# Tuning a minibinder against a bacterial DUF952 protein

The starting design is a 93-residue minibinder that lays its third and fourth helices against a bacterial DUF952 domain-containing protein. All structures and binding effects here come from computation, not from measurement.

Target sequence: MTSAPDPAPAAPGAEAAEAAEDRPLWHLAEEVHWQEALRAGSYERSTRGASLAEVGFIHASWPEQLPGVAKLLYARAAEPLVVLEIDPRALAQAGVEVREEPGDPDDPASPLFPHLYGPLPVAAVTRTRPAAVQKGWLDLGPWQDVAAC

Starting design: SRRLLRRLKREAERAIAEVFERLPEAETDEQAEALLARVRPHLLPEHYESLVRQVRQWRAEGGDPETFPRFLYQMLKFNMHDRLEEEVAALAQ

The interface centres on target Trp137, a strand residue surrounded by binder Leu43, His47, Ser50, Leu51, Met75, Leu76 and Asn79. Helix 3 follows that strand, while helix 4 also covers a target helix around Pro67. Salt bridges join binder Arg53 to target Asp139, and binder Asp82 to target Lys71.

Each step mutates the parent sequence, meaning the best binder so far.

## Step 1: Arg53Phe

Does the Arg53Phe variant bind the target less well than the starting design?

Prediction: Yes, far less well. On helix 3, Arg53 pairs with target Asp139 and hydrogen-bonds to the backbone of target Leu140. Phenylalanine only grazes Leu140, although binder Gln54 picks up a bond to that backbone. The cost may come from putting a bulky, nonpolar ring in a polar spot. The mutation is dropped.

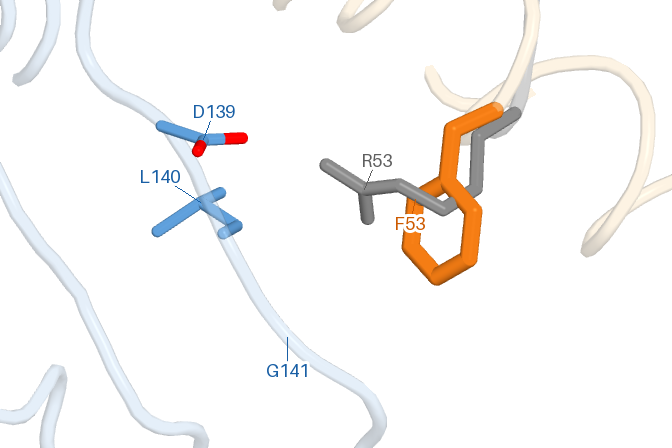
Arg53Phe, with the old side chain in gray, the new in orange, and target Asp139, Leu140 and Gly141 in blue. Only one of the repeated predictions is pictured each time, with dashes for its possible hydrogen bonds; the description keeps to bonds found in a majority of the models.

## Step 2: Gln54Val and Phe78Thr

Is the variant with Gln54Val and Phe78Thr expected to keep, gain or lose binding?

Prediction: Likely to lose a great deal. In the parent sequence, Gln54 rests on target Leu140, and Phe78 covers target Pro67, Gly68 and Lys71. The variant cannot be placed reliably, so its contacts are unknown. Both replacements are shorter, beta-branched and less suited to helices, but neither can be blamed individually. Both are dropped.

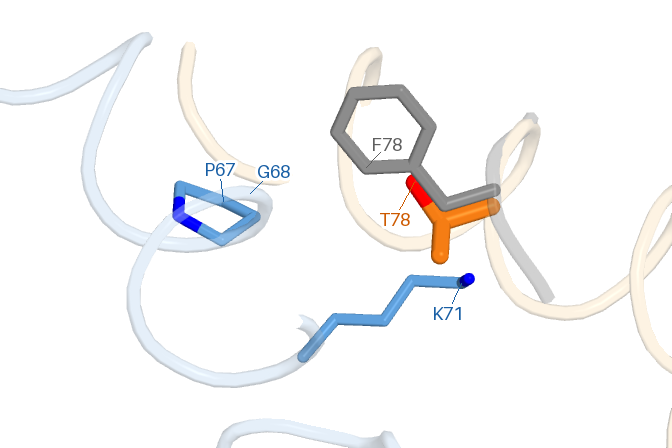
Phe78Thr near target Pro67, Gly68 and Lys71, with the variant laid onto the earlier design's pose.

## Step 3: Met75Gln

Suppose you are deciding whether to order Met75Gln. Does it bind better or worse than the parent sequence?

Prediction: Better; binding improves. On helix 4, Met75 nestles among target Pro67, Trp137 and Leu138. Glutamine, similarly slender, keeps those contacts and adds a hydrogen bond to the Leu138 backbone, which plausibly helps in this design. Gln75 is carried forward.

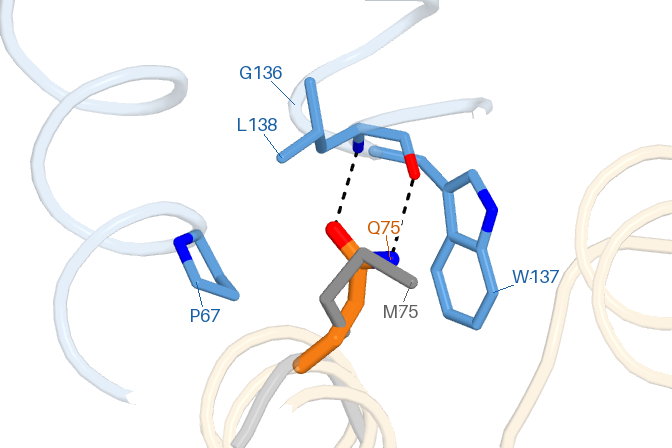
Met75Gln among target Pro67, Trp137 and Leu138, with the old binder laid onto the new pose.

## Step 4: Phe71Tyr

Does Phe71Tyr bring about stronger binding than that of the parent sequence?

Prediction: No; binding roughly matches it. Binder Phe71, on helix 4, touches target Trp26, Pro63, Pro67 and Leu140. Tyrosine retains all but Pro63, and its hydroxyl gains no hydrogen bond to the target. Either ring seems acceptable to this nonpolar patch. Phe71 stays.

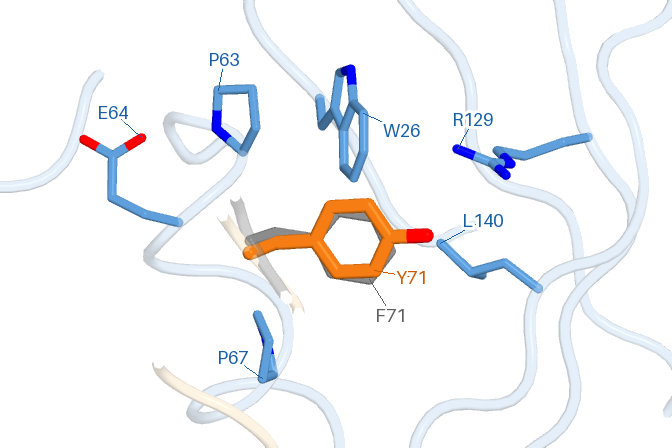
Phe71Tyr beside target Trp26, Pro63, Pro67 and Leu140.

## Step 5: His47Gly and Phe71Leu

Is the joint effect of His47Gly and Phe71Leu on affinity enhancing, neutral or detrimental?

Prediction: Strongly detrimental. His47 hydrogen-bonds to the backbone of target Gln134 and lies against target Lys135 and Trp137, whereas glycine scarcely reaches Trp137. Leu71 keeps target Trp26 and Pro67 but trades Pro63 and Leu140 for Glu64. Binder Leu43 and Gln54 also lose their packing against the target. Glycine may loosen helix 3, though the two effects cannot be separated. Neither mutation is kept.

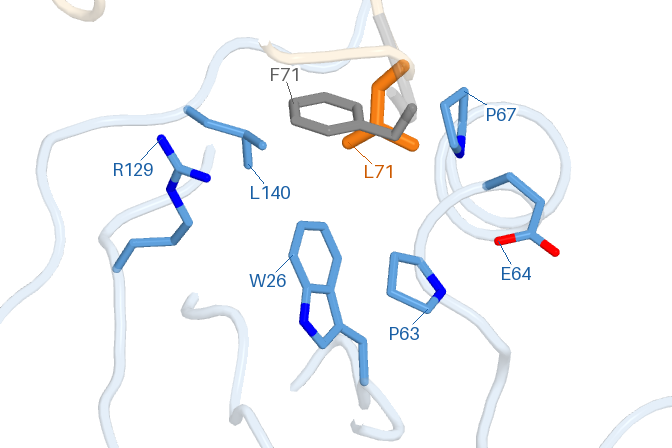
Phe71Leu beside target Trp26, Pro63, Glu64, Pro67 and Leu140.

## Step 6: Gln75Phe

Is Gln75Phe an improvement over the parent sequence?

Prediction: No, it is a large setback. Gln75 fits among target Pro67, Trp137 and Leu138, bonding to the Leu138 backbone. With phenylalanine, no trustworthy arrangement of the complex emerges. A rigid ring is probably too wide for a space that suits a flexible chain. Gln75 remains.

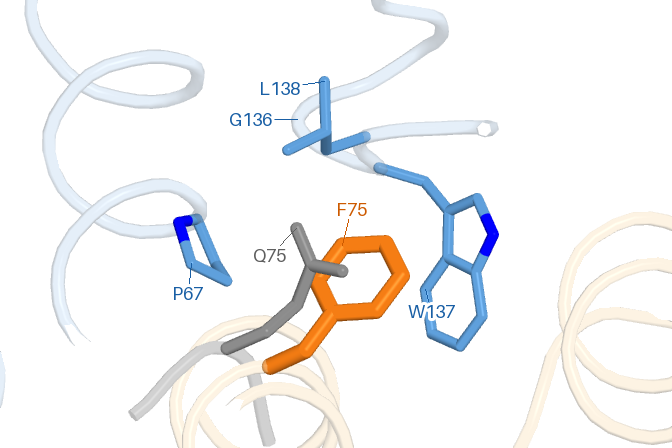
Gln75Phe with target Pro67, Gly136, Trp137 and Leu138.

## Step 7: Arg6Tyr and Gln75Tyr

Does the variant with Arg6Tyr and Gln75Tyr bind less well than the parent sequence?

Prediction: Yes, much less well. Arg6, on helix 1, has no lasting target contact, while Gln75 sits at the heart of the interface. Again the binder's placement is uncertain. An effect of Tyr6 cannot be excluded, but step 6 suggests that a ring at position 75 is enough to explain the loss. Both mutations are discarded.

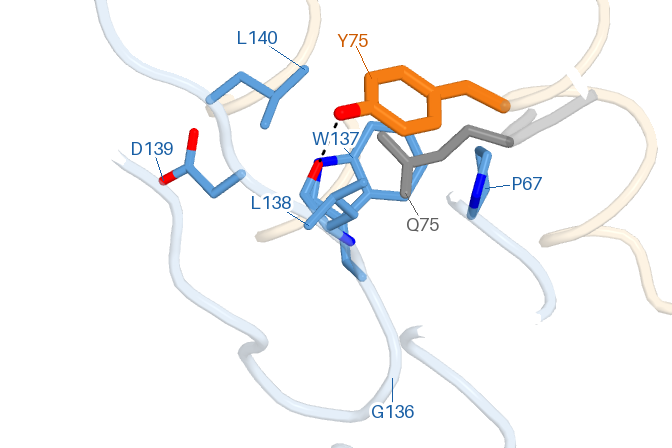
Gln75Tyr with target Pro67 and the stretch from Gly136 to Leu140.

## Step 8: Phe71Tyr and Asp82Asn

Should we expect Phe71Tyr with Asp82Asn to keep, gain or lose binding?

Prediction: Likely to keep it. Tyr71 behaves as in step 4. Uncharged Asn82 gives up the salt bridge and merely brushes target Lys71, while binder Gln57 gains contact with target Gly141. That salt bridge appears dispensable here. The parent sequence is unchanged.

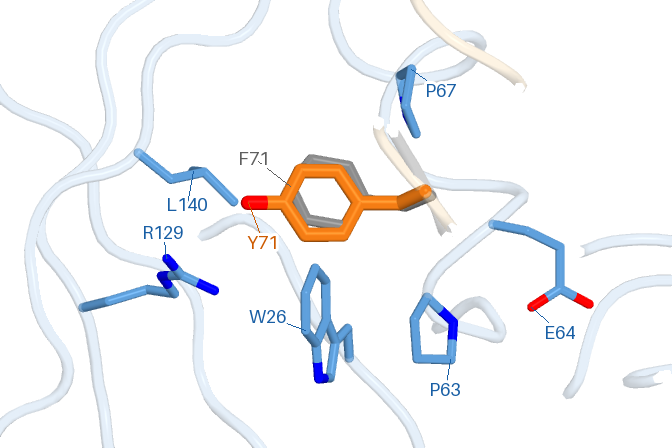
Phe71Tyr near target Trp26, Pro63, Pro67 and Leu140.

## Step 9: Arg70Tyr

If you order Arg70Tyr, should you expect better or worse binding?

Prediction: Neither, it is about the same. Binder Arg70 sits near another positive charge, target Arg23. Tyrosine removes that pairing and touches target Ala11, Gly13 and Ala14. This stretch near the target's N-terminus is probably flexible, so it may offer little grip. Arg70 stays.

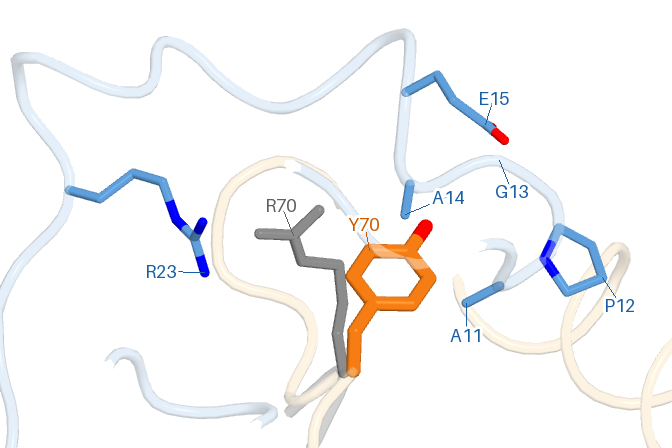
Arg70Tyr with target Ala11, Gly13, Ala14 and Arg23.

## Step 10: Phe20Val and Phe71Val

Do Phe20Val and Phe71Val together bring about stronger binding?

Prediction: Yes, stronger binding results. Position 20, on helix 1, makes no consistent target contact before or after. Val71 holds target Trp26, Pro63 and Pro67 but lets go of Leu140. Meanwhile, binder Glu61 now leans on target Trp143 and hydrogen-bonds to its backbone. Smaller side chains may let the helices settle differently, although neither mutation can take sole credit. Both enter the parent sequence.

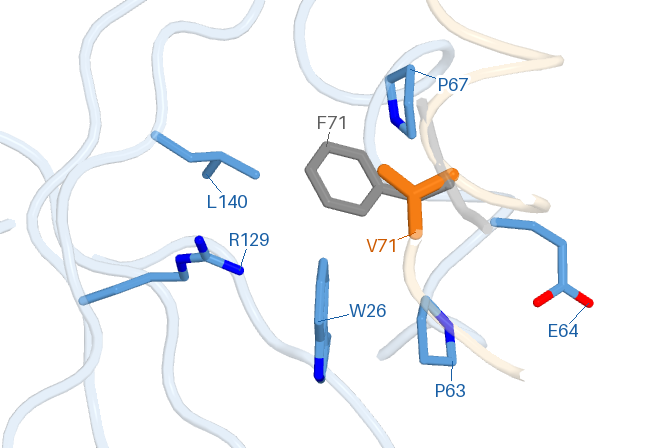
Phe71Val beside target Trp26, Pro63, Pro67 and Leu140.

## Step 11: Val71Ile and Asn79Thr

How would you classify Val71Ile with Asn79Thr: enhancing, neutral or detrimental?

Prediction: Neutral. Ile71 meets the same target residues as valine, and Thr79 lies against target Trp137 as asparagine does. Binder Gln54 gains contact with target Asp139, while binder His47 loses target Lys135. These modest changes of shape seem to preserve the packing, and neither is adopted.

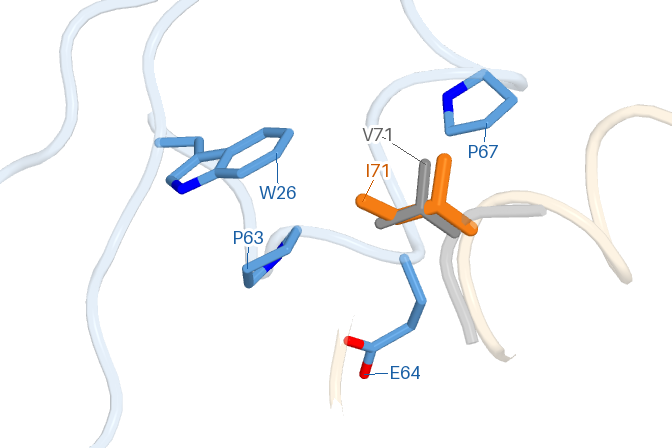
Val71Ile with target Trp26, Pro63, Glu64 and Pro67.

## Step 12: Gln75Met

Does Gln75Met improve on the parent sequence?

Prediction: No, it is on par. Methionine loses the backbone hydrogen bond to target Leu138 but still fits among Pro67, Trp137 and Leu138, and binder Gln54 gains contact with target Asp139. Glutamine's advantage in step 3 thus seems to depend on the surrounding sequence, with shape the more constant requirement. Gln75 is retained.

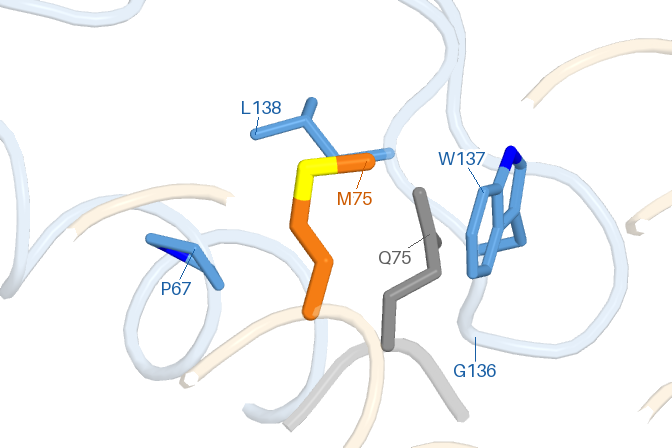
Gln75Met among target Pro67, Trp137 and Leu138.

## Step 13: Phe78Val

Does Phe78Val bind less well than the parent sequence?

Prediction: No, about as well. Phe78 spans target Pro67, Gly68 and Lys71, whereas valine reaches only Lys71. Binder Gln74 also slips off target Pro67. The ring appears unnecessary here, which cautions against blaming step 2 on its removal alone. Phe78 stays.

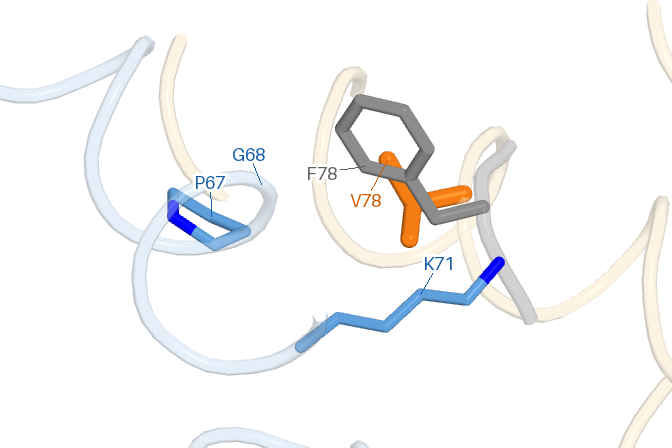
Phe78Val facing target Pro67, Gly68 and Lys71.

## Step 14: Glu46Asp

Is Glu46Asp expected to keep, gain or lose binding?

Prediction: Likely to keep it. Glu46, on helix 3, forms a salt bridge with target Lys135, and the shorter aspartate makes no persistent contact. Water competes for exposed charges, which may explain why this pair is worth little. The mutation is not carried forward.

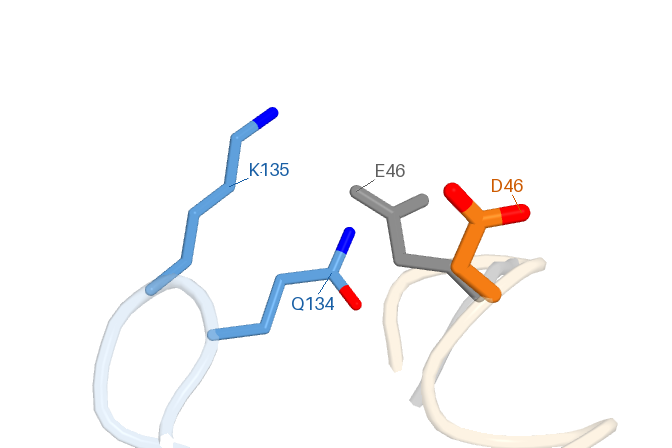
Glu46Asp near target Gln134 and Lys135.

## Step 15: Ala15Leu and Gln75Met

You are weighing an order for Ala15Leu with Gln75Met. Does it bind better or worse than the parent sequence?

Prediction: Better; binding improves. Met75 packs as in step 12, and position 15, on helix 1, has no regular target contact as either residue. Binder Gln57 gains a hydrogen bond to the backbone of target Gly141, binder Gln54 meets target Asp139, and binder His47 loses target Lys135.

Gln75Met alone is neutral in this same parent sequence, so the gain points to Leu15, by itself or together with methionine. It may act through the binder's internal packing. Both mutations are carried forward.

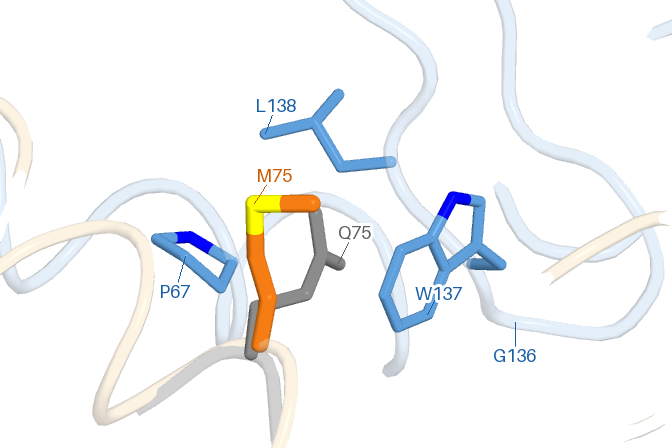
Gln75Met with target Pro67, Gly136, Trp137 and Leu138.

## Step 16: Arg38Glu and His47Gln

Do Arg38Glu and His47Gln strengthen binding?

Prediction: No; binding is about level with the parent sequence. Position 38, on helix 2, does not engage the target steadily with either charge. Gln47 loses the backbone bond to target Gln134 but stays against Trp137, and binder Glu46 loses its salt bridge. Set beside step 5, this suggests that covering the tryptophan matters more than those polar links. Neither mutation is kept.

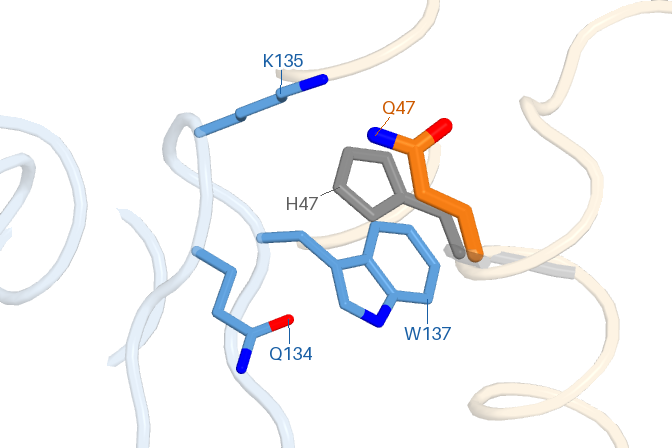
His47Gln beside target Gln134, Lys135 and Trp137.

## Step 17: Arg53Asn and Gln54Met

Are Arg53Asn and Gln54Met together enhancing, neutral or detrimental?

Prediction: Neutral. Asn53 forfeits the salt bridge to target Asp139. Met54 loses glutamine's bond to the target Leu138 backbone, keeps Asp139 and Leu140, and adds Trp137. Binder Met75 now reaches target Leu140, while binder Gln57 loses its backbone bonds to target Leu140 and Gly141.

New nonpolar packing may offset the polar losses. Arg53 is evidently replaceable in this setting, so step 1 may reflect more than a missing salt bridge. The parent sequence stands.

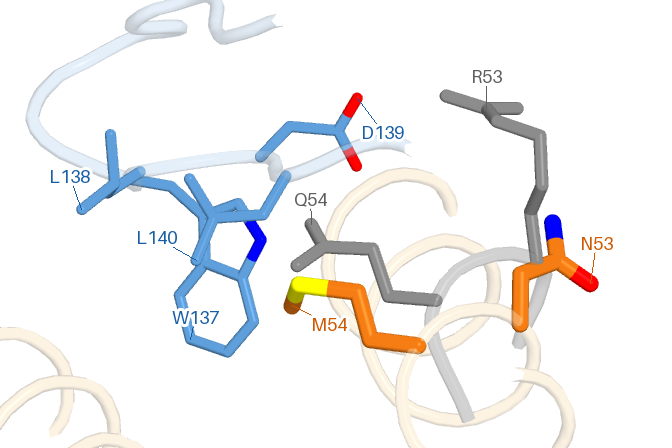
Arg53Asn and Gln54Met along target Trp137, Leu138, Asp139 and Leu140.

## Step 18: Glu66His

Is Glu66His an improvement for binding the target?

Prediction: No, it is on par. Neither side chain at this binder loop position keeps hold of the target, which probably explains the indifference. Glu66 stays.

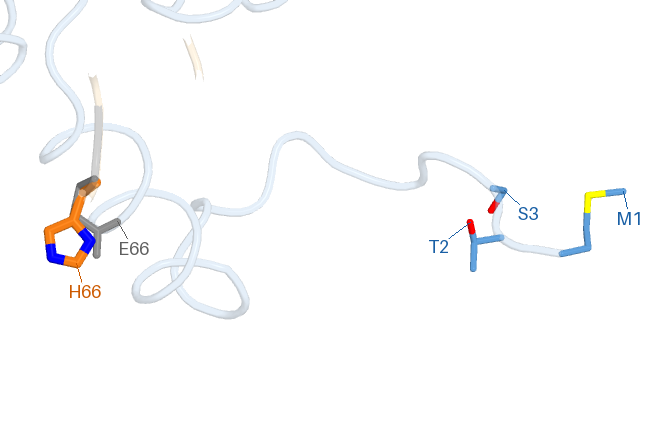
Glu66His with target Met1, Thr2 and Ser3.

## What this target wants from a binder

The best design comes from step 15, and its predicted binding is far better than that of the start, with a confidently modelled interface. It carries Ala15Leu, Phe20Val and Phe71Val, with position 75 back at methionine.

Final design: SRRLLRRLKREAERLIAEVVERLPEAETDEQAEALLARVRPHLLPEHYESLVRQVRQWRAEGGDPETFPRVLYQMLKFNMHDRLEEEVAALAQ

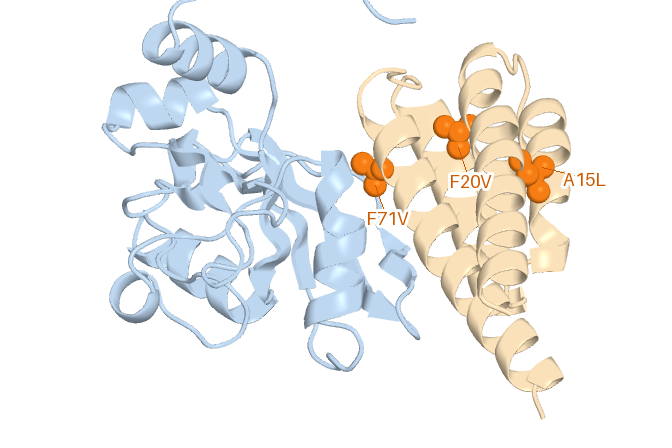
The final complex, with the target in pale blue, the binder in pale orange, and side chains that differ from the start as orange spheres.

The predictions favor a binder that encloses target Trp137, here with His47, Ser50, Leu51, Met75, Leu76 and Asn79. Binder position 75 wants a slender, flexible side chain such as methionine or glutamine. In paired mutations, position 47 also accepts glutamine and position 79 threonine, both still touching the tryptophan.

Against target Trp26, Pro63 and Pro67, the predictions favor a largely nonpolar residue at binder position 71, with valine in the best design and isoleucine tolerated. Along the target from Leu138 to Trp143, binder Arg53, Gln54, Gln57 and Glu61 supply a salt bridge and backbone hydrogen bonds, some of which can apparently be traded for packing. The salt bridges from binder Glu46 and Asp82 and the ring of Phe78 seem optional, while helix 1 may help without touching the target.

The predictions argue against aromatic rings at binder position 75 and phenylalanine at position 53. They also disfavor His47Gly with Phe71Leu, and Gln54Val with Phe78Thr, although the blame within each pair is unresolved.